The target is the bacterial ribosomal silencing factor RsfS: MGPSESPGGKVVIDLDSLEKVRIIASTVRDKKAKDVTVLELKEISIITDYFVVCSGESTTQVRAIVDHIEERLRSQGFRPAGVEGYRNSQWILMDFGDVIVHVFEDETRKFYTIEKLWLDAPRIEI

The starting design is an 86-residue helical minibinder: MSEREEAIELAEEILEVLEEMLKEDDEFIRRLAKLLYRRVEQYKEELEEMEDGEAAKELAEYFREQLEKAKKDLKRLEAAEKKKKQ

Structure prediction before any mutation:
């Protein structure tokens, strides 16, 4: 685990990365996200410890998934360091530091580079 | 050399690797590299303001591990570029 992410996030600081992943995966499934995939990058890449990747059938659903993730994690003291792509909602990236969430609109999901770059990364069944 | 100075030097080495990743044509890779670059810069700024001590030691240890991972990521990107050009 890296250095503390936020001085003000007391509850969030103690939560394990995998527990964050579990909450996110449960949250996206509640919103009927498709093709939920978790990649473990912890020992492999500098980028992050985990990717959570999923799809929505429309930009409306993509935005709803992301809003629900933000609400659920905020209630537990987690805040993302950044959210990119929300305006367009064809691909939204949520940066939680040790976990990065990618929510794609179904027709836009082109993540060949992610999966091809980390073919050696374990997929986690959550 | 102090723990703080070592951590700063390691952070600078990581930033050099990330600068190579920022040259990628793939937007996905560039966005991830930019995100990580900003985070490492933030740590470096914090190191420049902190006193030598336990926090600086922890960051130096962290950056040693991260530098090795960054070198592996760059090798993956170089290999992927060769396949795409075939």
């Amino acid at each position: 685990m890296g250095p503390s992410e936020s001085p003000g996030g007391k509850v969030v600081i103690d939560l394990d990365s995998l527990e964050k992943v579990r909450i996110i995966a449960s949250t996206v499934r509640d919103k009927k996200a498709k093709d939920v995939t978790v990649l473990e990058l912890k020992e492999i890449s500098i980028i992050t410890d985990y990717f959570v990747v999923c799809s929505g059938e429309s930009t409306t659903q993509v935005r709803a998934i992301v809003d629900h993730i933000e609400e659920r994690l905020r209630s537990q003291g987690f805040r993302p360091a950044g959210v990119e792509g929300y305006r367009n909602s064809q691909w939204i990236l949520m940066d939680f530091g040790d976990v990065i969430v990618h929510v794609f609109e179904d027709e836009t999901r082109k993540f060949y580079t992610i999966e091809k770059l980390w073919l050696d990364a374990p997929r986690i069944e959550i | 050399m102090s723990e703080r100075e070592e951590a700063i030097e390691l952070a600078e080495e990581i930033l050099e690797v990330l600068e190579e990743m920022l040259k990628e044509d793939d937007e996905f890779i560039r966005r991830l590299a930019k995100l990580l670059y900003r985070r490492v810069e933030q740590y470096k700024e914090e190191l420049e303001e902190m006193e030598d001590g336990e926090a600086a030691k922890e960051l130096a240890e962290y950056f040693r591990e991260q530098l090795e991972k960054a070198k592996k990521d760059l090798k993956r990107l170089e290999a992927a570029e060769k396949k795409k050009k075939q």

All structures and effects described here come from computational prediction, and none has been measured.

The binder meets the target mainly through its second and third helices. On helix 2, F28 rests against target W91, H102 and I114, R31 forms a salt bridge with target E84, and L32 and L36 cover target I47. Helix 3 follows a target loop: Q66, K69 and A70 surround target I46, D73 hydrogen-bonds to target S45, and R76 pairs with target D120. Each variant alters the incumbent, meaning the best binder design so far.

## Variant 1: L32V

Status of L32V: predicted affinity about level with the starting design. The shorter valine on helix 2 still reaches target I47, apparently preserving the hydrophobic contact leucine makes. The incumbent stays.

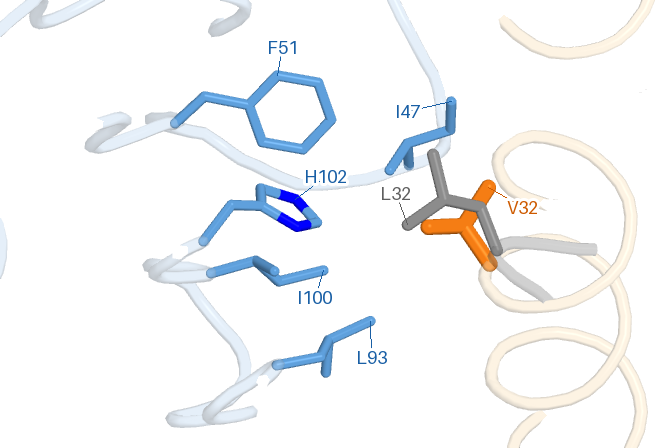
L32V near target I47, L93 and H102, with the old side chain gray, the new one orange and target residues blue. Here and below, any dashes link polar atoms that lie close in one sampled model; a bond that most other predictions lack is treated as absent in the text.

## Variant 2: F28M/A33Y

F28M/A33Y is predicted to leave the binder holding the target far more tightly. On helix 2, flexible M28 keeps target W91 and I114 and trades target H102 for Y112. Y33 reaches target I47, where alanine had no lasting contact. Either substitution could account for the gain, and both are carried forward.

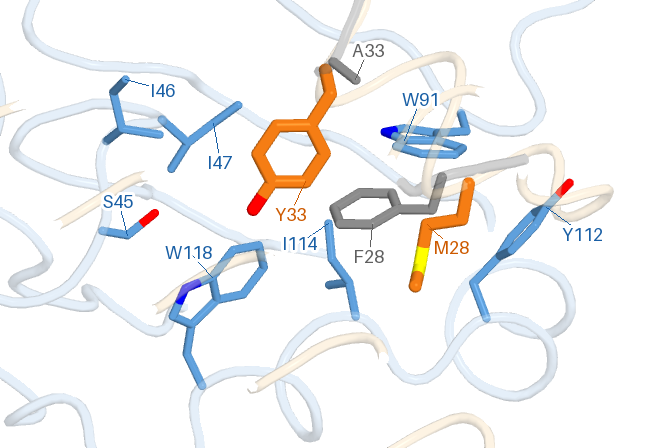
F28M/A33Y with target I47, W91, Y112 and I114.

## Variant 3: A55F

The computed outcome of A55F for target engagement is an improvement. Alanine at this helix 3 position makes no steady contact, whereas phenylalanine lies against target P7. Aromatic rings pack well on proline, which may explain the gain. F55 joins the incumbent.

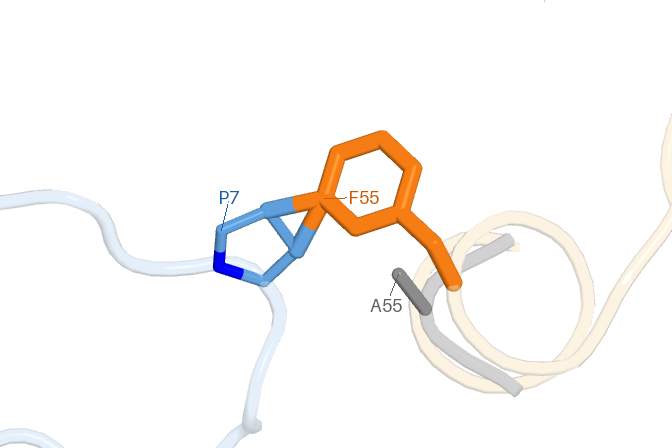
A55F beside target P7.

## Variant 4: R31P

Consider R31P. Relative to the incumbent, predicted affinity is sharply lowered. Arginine makes a salt bridge with target E84 and hydrogen-bonds to the target backbone at E84 and W91. Proline keeps only packing against E84 and may also strain helix 2. R31 stays.

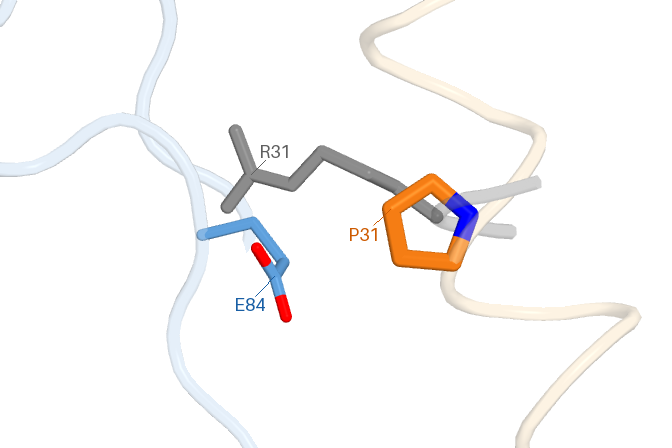
R31P near target E84, with the old binder overlaid on the new pose.

## Variant 5: R76M

Status of R76M: modelled affinity greatly diminished. Methionine preserves this helix 3 position's packing against target L117 and W118, but loses the salt bridge to target D120 and the hydrogen bond to the L117 backbone. Packing alone seems insufficient, so R76 stays.

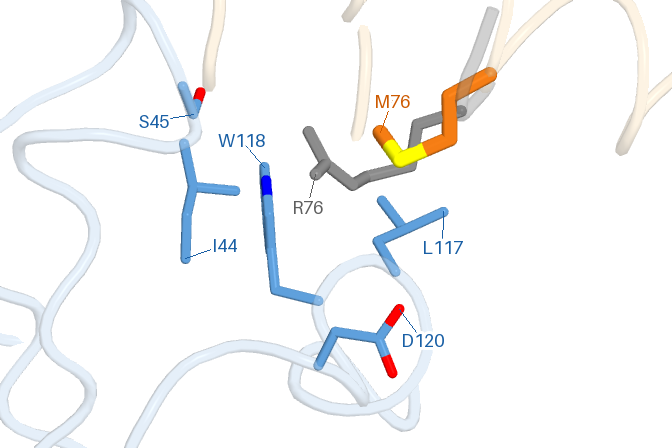
R76M with target L117, W118 and D120.

## Variant 6: D73N

D73N is expected to leave the binder much more loosely bound. Aspartate on helix 3 hydrogen-bonds to target S45 and the backbone of target I46, while asparagine only grazes that loop. Their sizes are similar, which suggests that the charged carboxylate is the better acceptor here. D73 is kept.

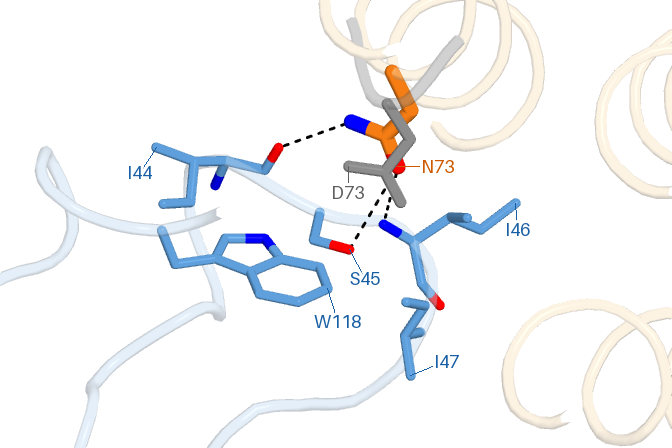
D73N beside target I44, S45 and I46.

## Variant 7: E58D/R76Q

The predicted outcome of E58D/R76Q for binding is a large loss. On helix 3, the shorter D58 loses contact with target P7, and neutral Q76 merely brushes target L117, W118 and D120. The missing salt bridge echoes R76M, though E58D may contribute. Neither is adopted.

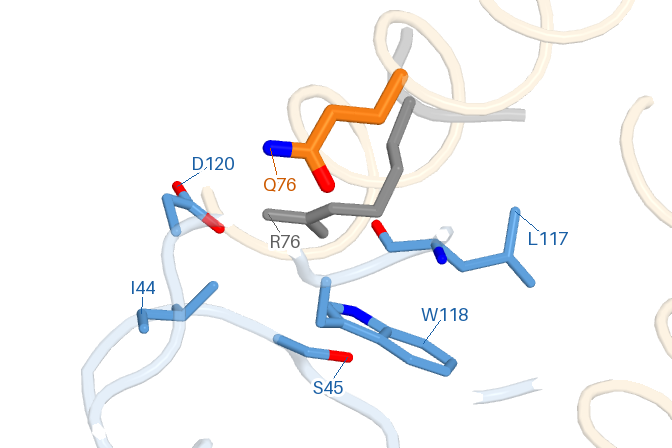
R76Q with target L117, W118 and D120.

## Variant 8: Y62F

Consider Y62F. Computed affinity falls below the incumbent's. Tyrosine on helix 3 only skims target M1, and phenylalanine has no steady partner. Elsewhere, binder K34 loses a salt bridge to target E84, but the local contacts do not explain why removing the hydroxyl matters. Y62 stays.

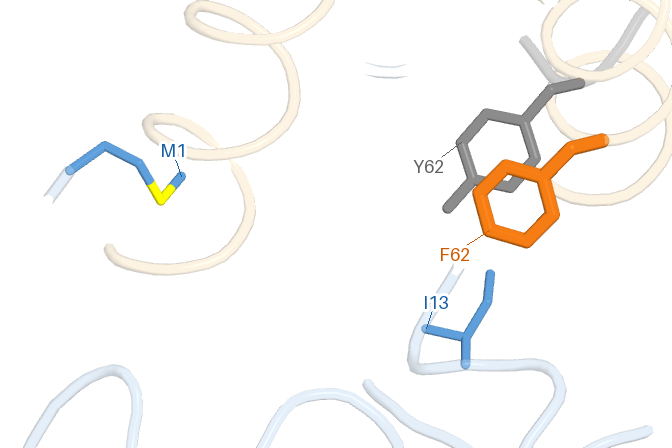
Y62F near target M1 and I13.

## Variant 9: M28F

Status of M28F: predicted affinity greatly diminished. The restored phenylalanine keeps target W91, Y112 and I114 and adds target H102 and W118, so touching more residues need not mean a better fit. This reversal isolates a benefit of M28, which stays; its flexibility perhaps suits the aromatic patch better than a rigid ring.

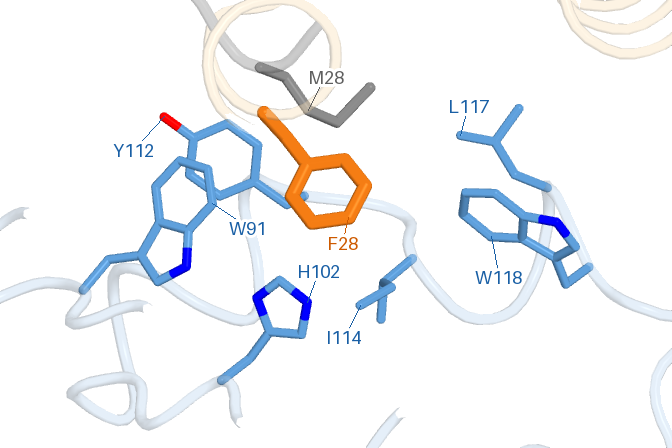
M28F among target W91, H102, Y112, I114 and W118.

## Variant 10: Y62M/R76F

Y62M/R76F is modelled as leaving the binder less tightly bound. M62 finds target I46, but F76 gives up arginine's contacts with target L117, W118 and D120. The pose shifts, and binder R31 loses its salt bridge to target E84, making the cost hard to assign. The incumbent stands.

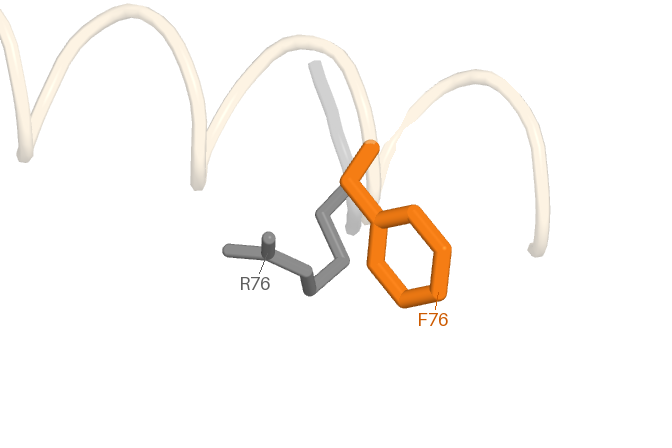
R76F with the old binder overlaid on the new pose and no target residue near enough to draw.

## Variant 11: Q66D/K69E

The computed outcome of Q66D/K69E for target engagement is a large loss. Both helix 3 positions still touch target I46, but E69 lacks lysine's hydrogen bond to the target K42 backbone and its packing against target E43 and S45. Added negative charge near E43 may be repulsive. The pair is dropped.

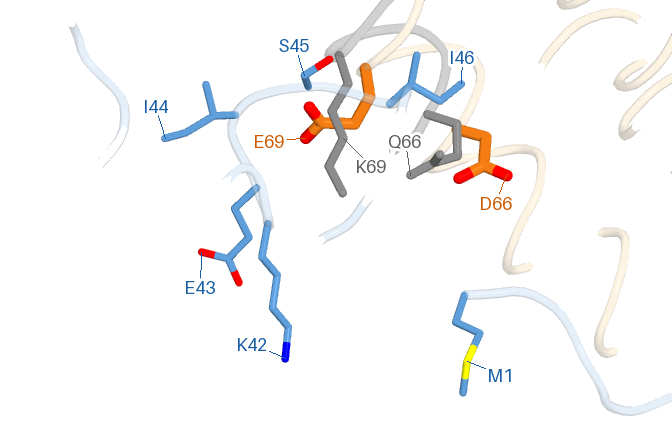
Q66D/K69E with target K42, E43, S45 and I46.

## Variant 12: D73S/R76K

Consider D73S/R76K. Against the incumbent, expected affinity is much lower. Serine loses the hydrogen bonds to target S45 and I46. Lysine keeps the salt bridge to target D120 but not the contacts with target L117 and W118. Both plausibly contribute, and neither is kept.

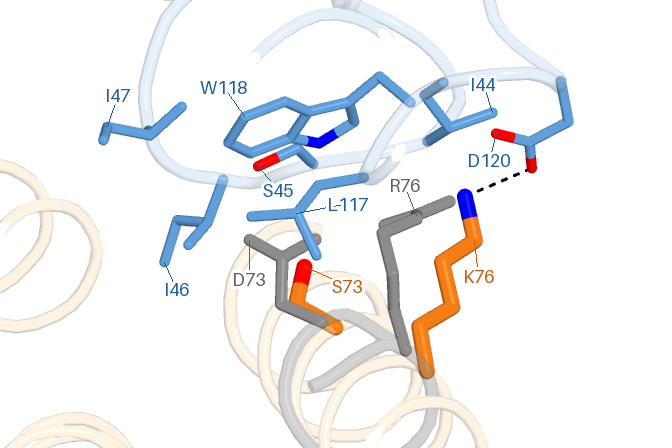
D73S/R76K with target S45, I46, L117, W118 and D120.

## Variant 13: R76K

Status of R76K alone: predicted affinity greatly diminished. Lysine again pairs with target D120 without the backbone hydrogen bond or the packing against target L117 and W118. Positive charge thus appears insufficient; arginine's broad guanidinium group can engage several partners at once. R76 stays.

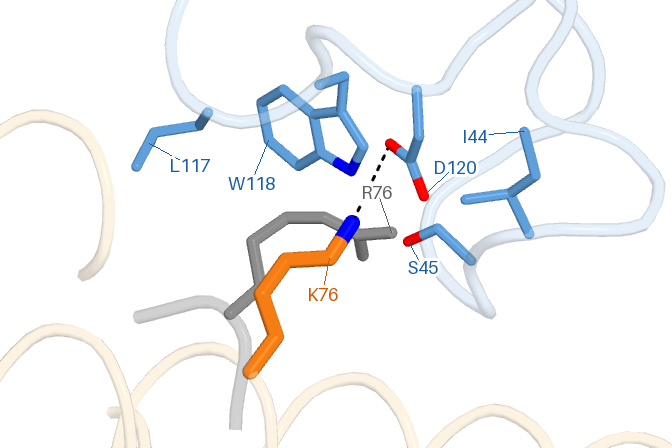
R76K beside target L117, W118 and D120.

## Variant 14: F55I/D73E

F55I/D73E is predicted to leave the binder far less tightly bound. I55 loses target P7. E73 preserves the hydrogen bonds to target S45 and I46, but nearby binder K69 slips off target E43 and S45, possibly because glutamate is longer. The effects cannot be separated, and the incumbent stands.

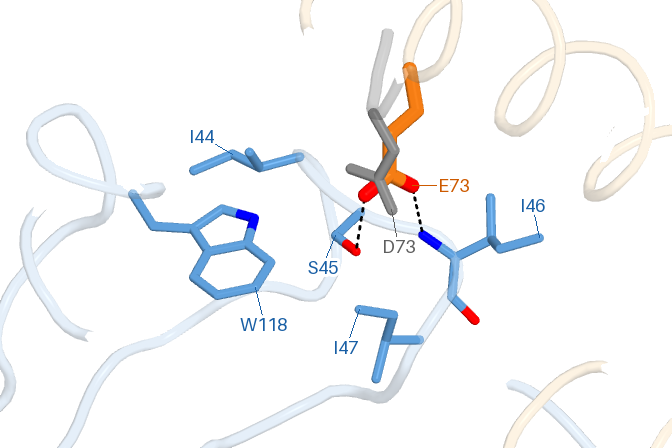
D73E beside target I44, S45 and I46.

## Variant 15: L32M/E51K

The modelled outcome of L32M/E51K for binding is an improvement. Where leucine touches only target I47, M32 also reaches target W91, I114 and W118. Binder loop position 51 has no steady contact before or after, so M32 is the likelier cause, though it is not tested alone. The gain comes despite loss of the bonds from binder R31 to target E84 and from binder D73 to the target I46 backbone. Both substitutions are carried forward.

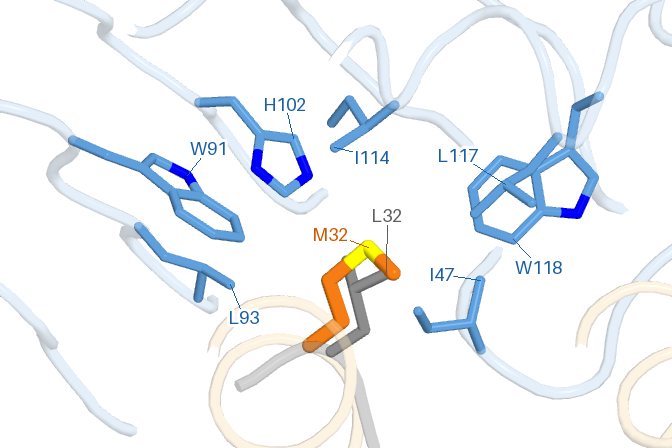
L32M among target I47, W91, I114 and W118.

## Variant 16: D52S

Consider D52S. Predicted affinity is neither clearly raised nor lowered. This binder loop position has no lasting target contact with either side chain, which fits the neutral result. D52 stays.

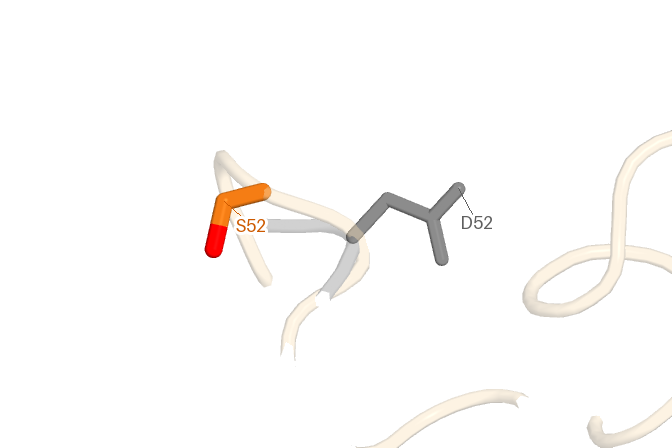
D52S, with no target residue close enough to draw.

## Variant 17: L35N

Status of L35N: computed affinity improved over the incumbent. Leucine on helix 2 lies against target G82 and D95, while asparagine only lightly touches these and target E84. A polar amide may suit this acidic surface better, although no new bond accounts for the gain. N35 is adopted.

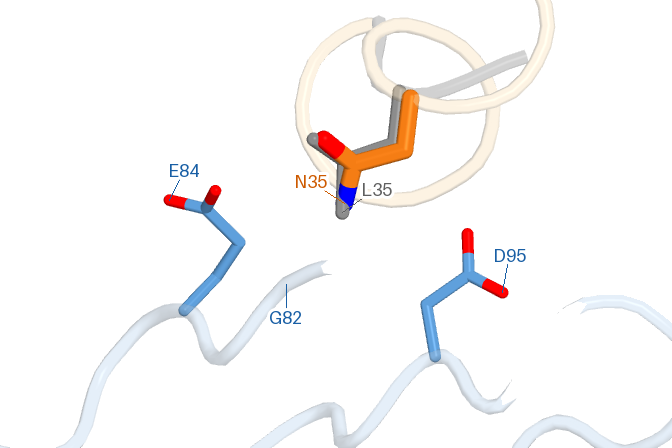
L35N near target G82, E84 and D95.

## Variant 18: A70Q

A70Q is expected to leave the binder less tightly bound. Both side chains meet target I46 from helix 3, and contacts are gained elsewhere, so the cause is unclear. A small residue may simply sit more comfortably against the isoleucine. A70 stays.

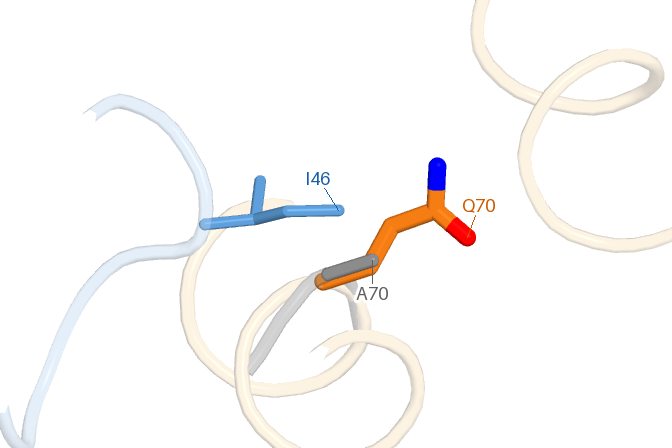
A70Q beside target I46.

## Variant 19: E27D

The predicted outcome of E27D for target engagement is essentially no change. Glutamate on helix 2 only grazes target Y112, so the shorter aspartate presumably gives up little by losing that contact. The incumbent is unchanged.

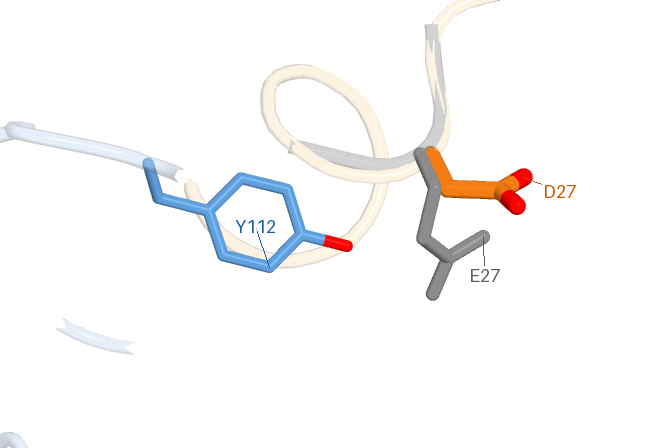
E27D near target Y112.

## The final design

The best design carries F28M/L32M/A33Y/L35N/E51K/A55F and is predicted to bind far better than the start, with a confidently modelled interface.

Its sequence is: MSEREEAIELAEEILEVLEEMLKEDDEMIRRMYKNLYRRVEQYKEELEEMKDGEFAKELAEYFREQLEKAKKDLKRLEAAEKKKKQ

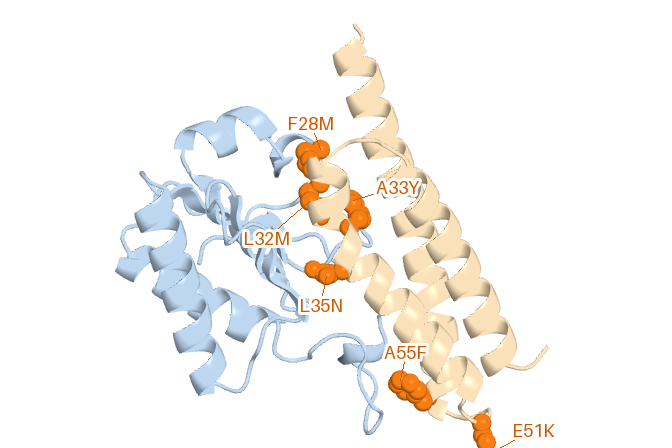
The final complex, with the target pale blue, the binder pale orange and side chains that differ from the start as orange spheres.

## What the target wants

On binder helix 2, the predictions favor flexible hydrophobic side chains against the target patch around W91 and I114: methionine at 28 and probably at 32. Binder Y33 covers target I47, though its own contribution is untested. Toward the target's acidic E84 and D95, they favor arginine at 31 and polar asparagine at 35, with binder K34 and R39 supplying the final salt bridges.

On helix 3, they favor K69, a small A70 and the carboxylate of D73 along the target loop from K42 to I46. Position 76 is best served by arginine, which combines packing, backbone hydrogen bonding and a salt bridge to target D120. Binder Y62 and F55 are also preferred, although the contact between F55 and target P7 is not a steady part of the final interface.

The predictions argue against phenylalanine at 28, proline at 31, glutamine at 70, paired acids at 66 and 69, and even conservative replacements of the polar anchors, such as D73N and R76K.